The target was a bacterial CBS domain-containing protein.

Target sequence: MNIAYFLLPKSRTAYLYDDYTVRQGLEKMRYHGYAAIPVISRDGKYVGTVSEGDFLWSLLSDEGGRRATRSLKDLEKLRVRDIFCEDNAPPVGITVSMEELLTSAMNQNFVPVVDDLENFIGIITRKDIIRYFAEQQNPSAATQRMRKIV

Starting binder sequence: SSFAEIKEAMDEAEEILKAAGDKLSDKEKAKILAKAVLAVIVDILADKGLSVDEMDERFEYLIRLMRRIERRVGLSEKLVLKYLVEESKEVFGQ

Computed backbone of the complex, before any changes:
Amino acid sequence: MNIAYFLLPKSRTAYLYDDYTVRQGLEKMRYHGYAAIPVISRDGKYVGTVSEGDFLWSLLSDEGGRRATRSLKDLEKLRVRDIFCEDNAPPVGITVSMEELLTSAMNQNFVPVVDDLENFIGIITRKDIIRYFAEQQNPSAATQRMRKIV
Amino acid sequence: SSFAEIKEAMDEAEEILKAAGDKLSDKEKAKILAKAVLAVIVDILADKGLSVDEMDERFEYLIRLMRRIERRVGLSEKLVLKYLVEESKEVFGQ
Repeated sequence: MNIAYFLLPKSRTAYLYDDYTVRQGLEKMRYHGYAAIPVISRDGKYVGTVSEGDFLWSLLSDEGGRRATRSLKDLEKLRVRDIFCEDNAPPVGITVSMEELLTSAMNQNFVPVVDDLENFIGIITRKDIIRYFAEQQNPSAATQRMRKIV
Repeated sequence: SSFAEIKEAMDEAEEILKAAGDKLSDKEKAKILAKAVLAVIVDILADKGLSVDEMDERFEYLIRLMRRIERRVGLSEKLVLKYLVEESKEVFGQ
């Protein structure tokens, strides 16, 4: 099975730029209703994934991770690159094995996909993988309809 | 597959692993946990009453339970996932 079957390409994927302000990032996440979203650089490289929790924690700590309750005005000064850990959603390459893809999907809601130059080319969602395997257990309504009616 | 049924199945697996203690290798324990997780995955996927969103919620819950058991019995998640993928090939024919 080819992983390209699952790929939601960059052109149809919501993402943030790492130089967005935290406010801009939150607004885009709320507009799309996402709990997590991929982050890329302006030159298209995958940087990481940010969650609503990451934004929340940015309000509870300063740059040193010590302690602070930040003001809402600080959201205009912080950048998305300042608030997340790069290793929380490791990407896969387009040549990833199905075994490695499934392993990543156990750990992540979606799996970022990069090319050999680490350019972000899209995502594979865990729900799309689930849908595929659920169809193998419960064939599509058209197929099931043919089986049950006859 | 209710959340209660998922918890019950995973609690049974945990009891087996705890009863085994050091009588089984980490490899053997990881296989037991992987088989239990896979059985739950199959039940979730076969449940015609669940939407994909509802299946995903149950997988999130299942993953949290699996990780809790791994911590309690001292199993590497990488080892458990290795056997989960291997066992899944026999179930899904891949």

All structures and outcomes below were computed, and none was measured in an assay.

## Mutant 1: I63Q and S88I

In the starting binder, I63 on helix 3 rested against target M106, while S88 on helix 4 had no lasting contact. Together, I63Q and S88I were predicted to boost binding, and this mutant became the baseline. Q63 kept the packing and added hydrogen bonds to the target backbone at M106 and N107, while I88 lay against target E99, L102 and T103. The binder shifted, bringing its I41 and F59 onto M106 and breaking the salt bridge from its K89 to E99. The new hydrogen bonds, the added nonpolar packing or both may explain the gain.

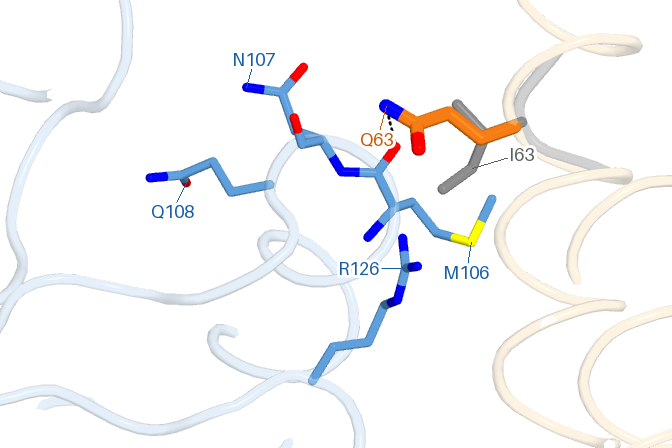
I63Q, with the old side chain in gray, the new one in orange, and target M106, N107, Q108 and R126 in blue. Here and below, any dashes link polar atoms that lie close in one sampled model; the description keeps to bonds found in a majority of the models.

## Mutant 2: V42A and D56W

Binder V42 on helix 2 touched target A142, and D56 on helix 3 formed a salt bridge with target R126 while contacting K127 and I130. The mutant was predicted to diminish binding sharply. No reliable pose emerged. Tryptophan removed a negative charge and added bulk beside two basic residues, and alanine offered less packing surface, so either could have been responsible.

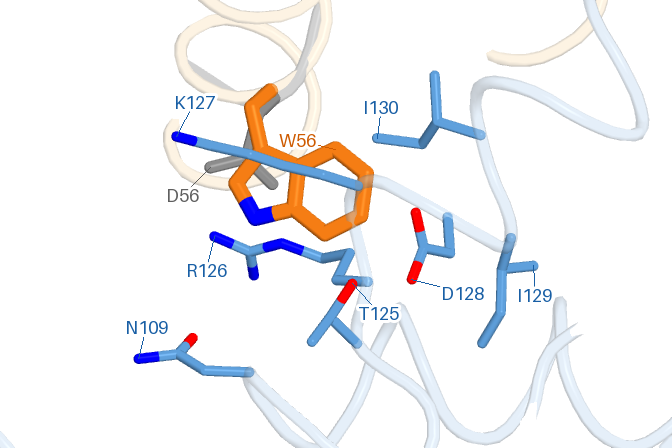
D56W among target residues including R126, K127 and I130.

## Mutant 3: R67N and I88Y

R67 on binder helix 3 hydrogen-bonded to target N107, and I88 covered target E99, L102 and T103. Predicted binding was greatly diminished by this pair, and the binder could not be placed with confidence. Asparagine may have been too short to reach N107, or tyrosine too large for the space that isoleucine filled.

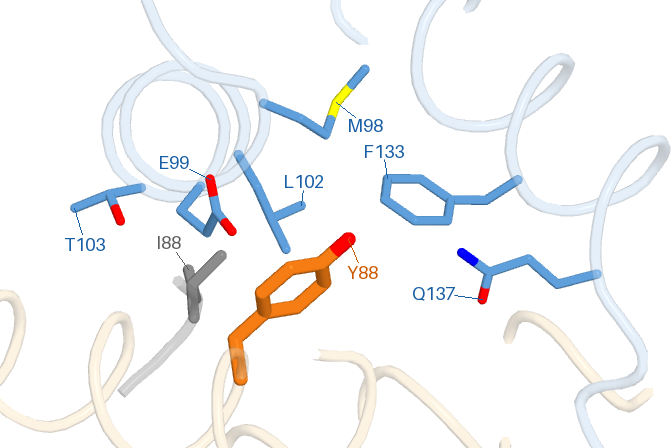
I88Y near target E99, L102, T103 and F133.

## Mutant 4: L81V and K89R

On binder helix 4, L81 touched target N107, while K89 lay along target E99 and E100 and formed a salt bridge with the latter. Although chemically conservative, the substitutions were predicted to diminish binding severely. The modelled complex was too uncertain to show why such modest changes in reach and shape cost so much.

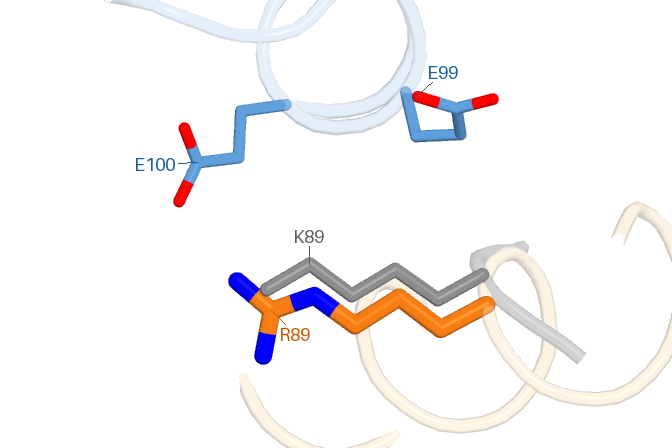
K89R beside target E99 and E100.

## Mutant 5: D56E and L81A

Binder D56 paired with the charge of target R126, and binder L81 leaned on target N107. Replacing them with glutamate and alanine was predicted to diminish binding. E56 still touched target R126, K127 and I130 but made no salt bridge, and A81 only grazed target T103. Keeping the negative charge apparently did not preserve the geometry of the ion pair, though lost leucine packing may also have contributed.

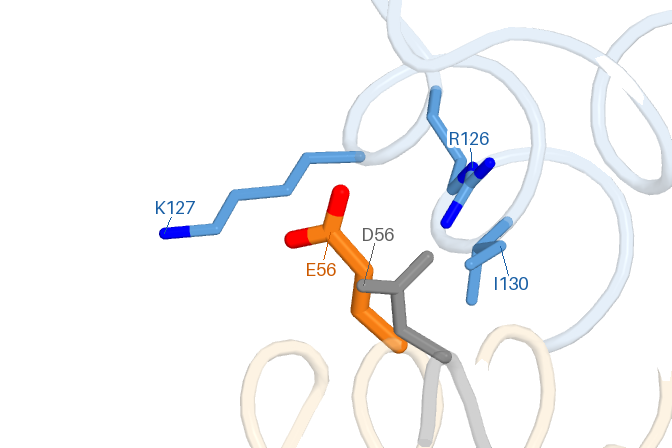
D56E with target R126, K127 and I130.

## Mutant 6: F59T and R67T

The ring of F59 on binder helix 3 sat against a hydrophobic patch of target L102, M106 and I130, and binder R67 hydrogen-bonded to target N107. Threonine at both positions was predicted to diminish binding greatly. No dependable pose was obtained. A small polar side chain probably covered the patch poorly, but its effect could not be separated from the loss of arginine.

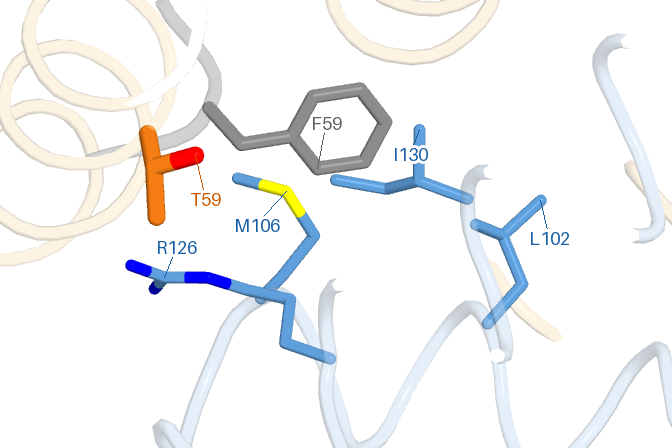
F59T facing target L102, M106, R126 and I130.

## Mutant 7: F92Y

F92, near the end of binder helix 4, contacted target L102, F133 and Q137. Adding a hydroxyl through F92Y left predicted binding about the same, so the baseline kept phenylalanine. Y92 retained the contacts with L102 and F133 and touched target E99 in place of Q137. The aromatic ring common to both residues likely supplied the useful packing.

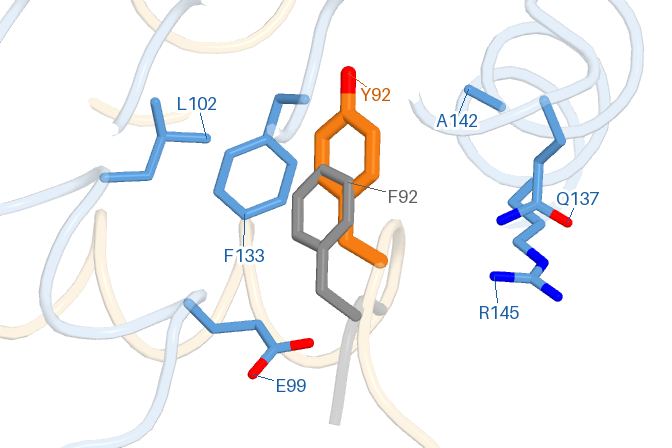
F92Y among target residues including E99, L102, F133 and Q137.

## Mutant 8: G49E and Q63I

G49, in the loop between binder helices 2 and 3, had no stable contact, whereas binder Q63 hydrogen-bonded to the backbone of target M106 and N107. This combination was predicted to diminish binding. E49 found no steady partner, and I63 touched M106 without the hydrogen bonds. The pose shifted, and binder I41 and F59 lost contact with M106 even though I88 remained. This suggested that glutamine helped seat the binder, although an effect of the loop substitution was not excluded.

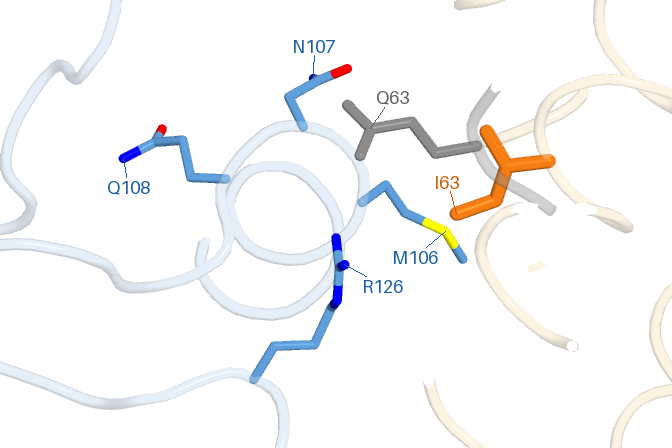
Q63I next to target M106, N107, Q108 and R126.

## Mutant 9: S1R and D53Q

The binder's N-terminal S1 made no persistent contact, and D53 on helix 3 formed a salt bridge with target K127. With S1R and D53Q, binding was predicted to diminish steeply, and the binder's position became uncertain. Loss of the charge opposite K127 was the more plausible cause, but neither substitution was tested alone.

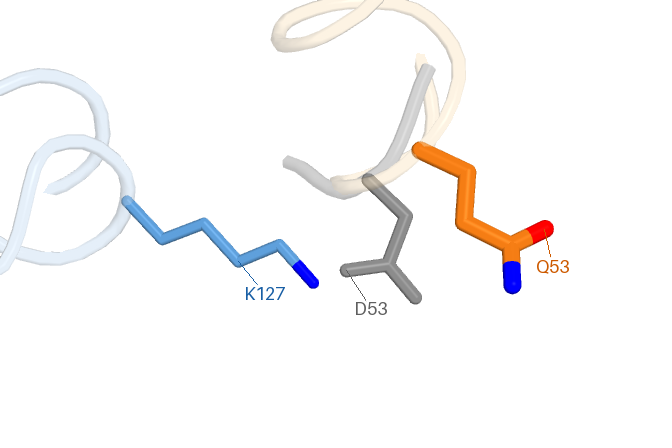
D53Q opposite target K127.

## Mutant 10: V85N

V85 on binder helix 4 rested on target T103. The single substitution V85N was predicted to boost binding and joined Q63 and I88 in the baseline. N85 kept the contact and added a hydrogen bond to T103, so an amide probably suited this polar neighbor better than valine did. Elsewhere, binder F59 gained contact with target R126, while the salt bridge from binder K89 to target E100 was among the interactions lost.

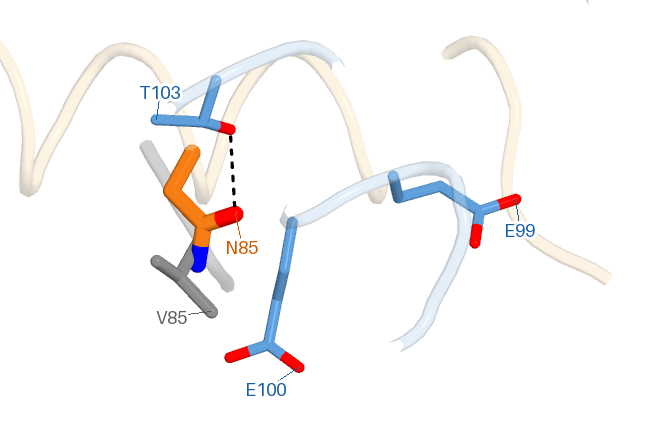
V85N with target E99, E100 and T103.

## Mutant 11: A39I and F92I

A39 on binder helix 2 only brushed target M146, and binder F92 now lay against target L102, F133 and A142. Isoleucine at both sites was predicted to diminish binding. I39 made fuller contact with M146, but I92 retained only F133. The packing lost with the aromatic ring likely outweighed anything gained on helix 2.

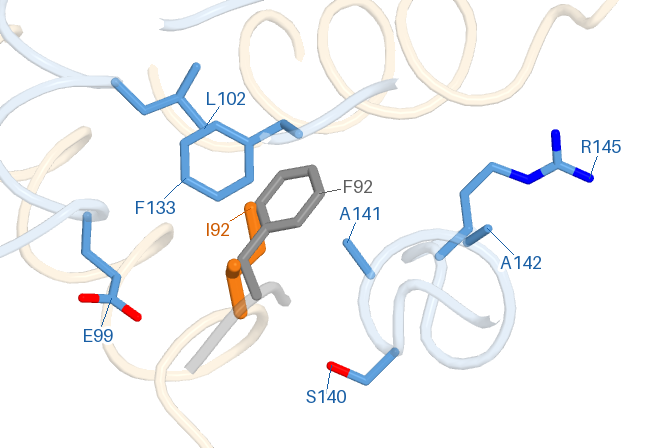
F92I near target residues including L102, F133 and A142.

## Mutant 12: K35Y and Q63I

K35 on binder helix 2 made glancing contact with target I149. Binder Q63 at this stage hydrogen-bonded to target R126 and to the backbone of A105 and M106. The double substitution was predicted to diminish binding strongly and gave no trustworthy pose. An isoleucine side chain cannot form those bonds, which fitted the result of mutant 8, though tyrosine may have added to the loss.

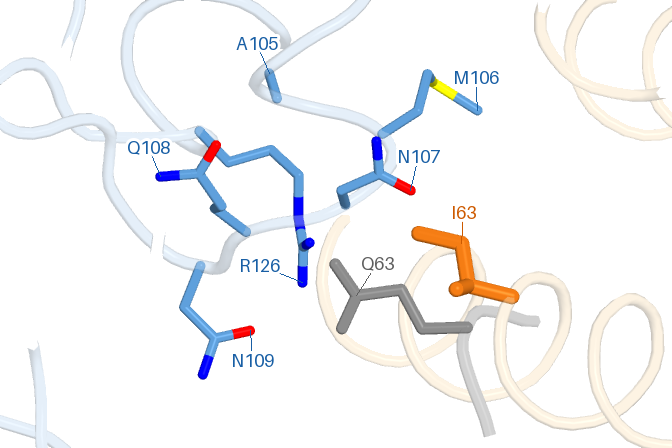
Q63I alongside target A105, M106, N107 and R126.

## Mutant 13: Q63I and I88K

Binder Q63 supplied hydrogen bonds around target M106, and binder I88 spanned target E99, L102 and T103. Changing them to isoleucine and lysine was predicted to diminish binding by a wide margin. In a shifted pose, I63 touched only M106 and K88 only L102, and binder I41, L45 and F59 each lost hydrophobic contact. Lysine formed no salt bridge with nearby E99, so it apparently gave up packing without a compensating ion pair.

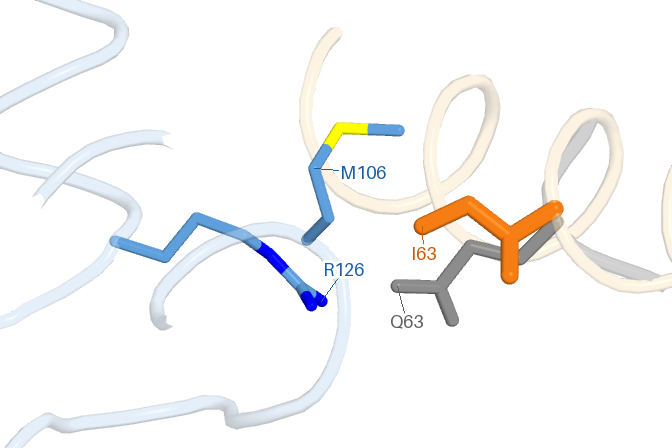
Q63I with target M106 and R126.

## Mutant 14: M55L and I88A

M55 on binder helix 3 contacted target I130 and A134, while I88 sat on target E99, L102 and T103. Binding was predicted to be much diminished in this mutant. L55 kept only I130, A88 scarcely reached E99 and T103, and binder N85 lost its hydrogen bond to T103. Thinner packing at either site, or both, probably accounted for the decline.

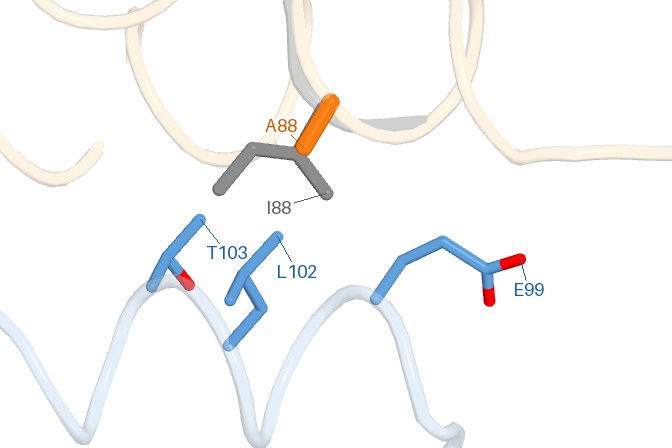
I88A facing target E99, L102 and T103.

## Mutant 15: E90D

E90 on binder helix 4 had no regular partner on the target. Shortening it to aspartate made no appreciable difference to predicted binding, and the substitution was not retained. D90 only skimmed target R145, consistent with a position at the margin of the interface.

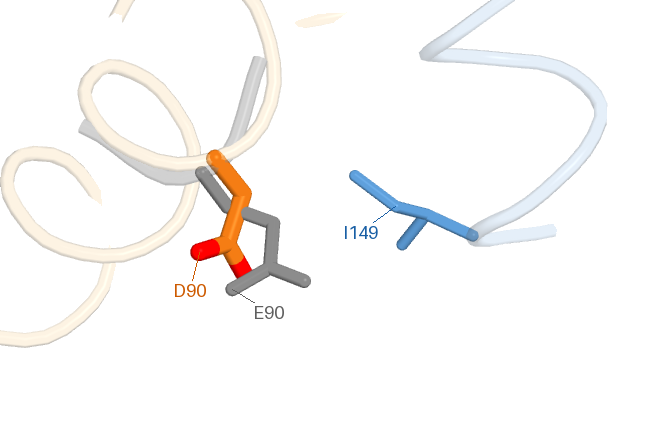
E90D shown with target I149.

## Mutant 16: L81Y

Binder L81 lay against target N107. Predicted binding was essentially unchanged by L81Y, and leucine stayed in the baseline. Y81 touched target T103 and N107 and hydrogen-bonded to S104, while a hydrogen bond to the N107 backbone passed from binder R67 to Q63. The position evidently had room for a ring, but the contacts did not explain why the added interactions brought no gain.

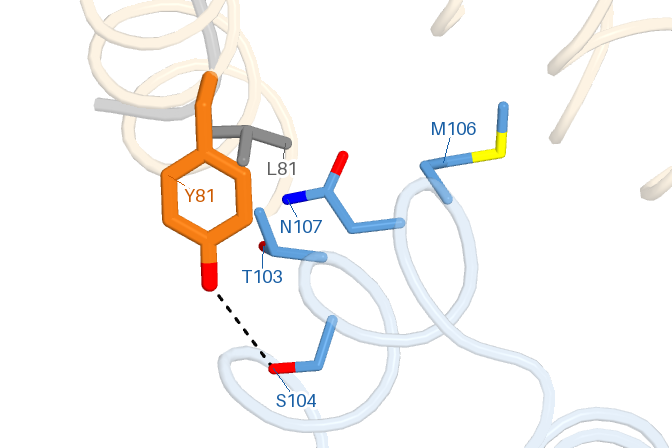
L81Y beside target T103, S104, M106 and N107.

## Mutant 17: G49S and E87F

Neither G49 in the binder's loop nor E87 on its helix 4 engaged the target steadily. G49S with E87F was predicted to boost binding, and both were carried forward. S49 remained without a stable contact, whereas F87 settled against target I149, as did binder K35. Covering this hydrophobic side chain was the likelier source of the gain, although the substitutions were not tested separately.

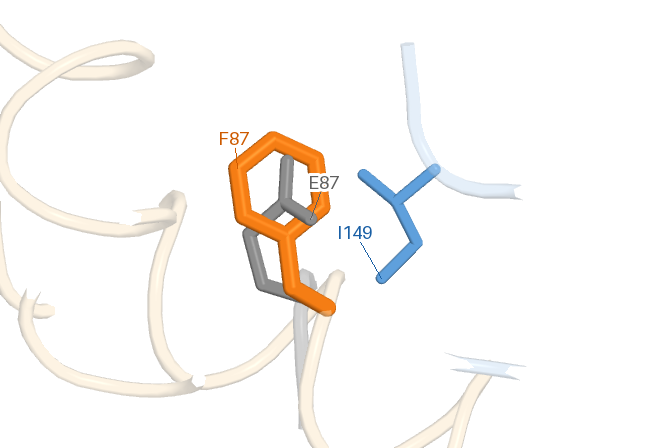
E87F next to target I149.

## The final design and what the predictions favor

Mutant 17 was the best design overall. It carried G49S, I63Q, V85N, E87F and S88I, which together were predicted to boost binding greatly over the start, with a confidently modelled interface.

Final binder sequence: SSFAEIKEAMDEAEEILKAAGDKLSDKEKAKILAKAVLAVIVDILADKSLSVDEMDERFEYLQRLMRRIERRVGLSEKLVLKYLNEFIKEVFGQ

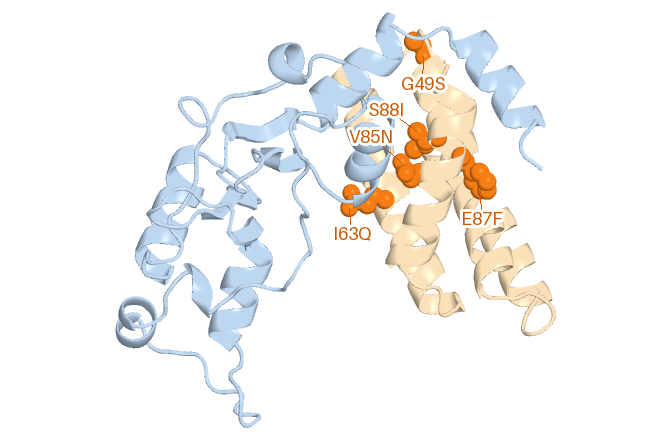
The final complex, with the target in pale blue, the binder in pale orange and the side chains that differ from the start as orange spheres.

The predictions favored a binder with substantial nonpolar side chains over target L102, M106, I130 and F133. These were phenylalanine at binder position 59, isoleucine at 88 and an aromatic ring at 92, supported by I41, L45 and M55. Binder L38, V42, F87 and V91 extended this packing along the target's C-terminal stretch from A142 to I149.

Polar side chains were favored where they met a specific partner. Binder Q63 reached target R126 and the backbone around M106 and N107, binder N85 bonded to target T103, and binder R67 to target N107. The binder's acidic D53 paired with target K127, and its D56 and E60 with target R126. Binder positions 81 and 90 tolerated tyrosine and aspartate, respectively.

The evidence on what to avoid came from paired substitutions and was therefore less certain for any one site. On the binder, the predictions disfavored isoleucine at 63, loss of the ring at 59 or 92, and a small, charged or bulky aromatic residue at 88. They also went against mutants that shortened L81 or R67, or disturbed the salt bridges made by D53 and D56.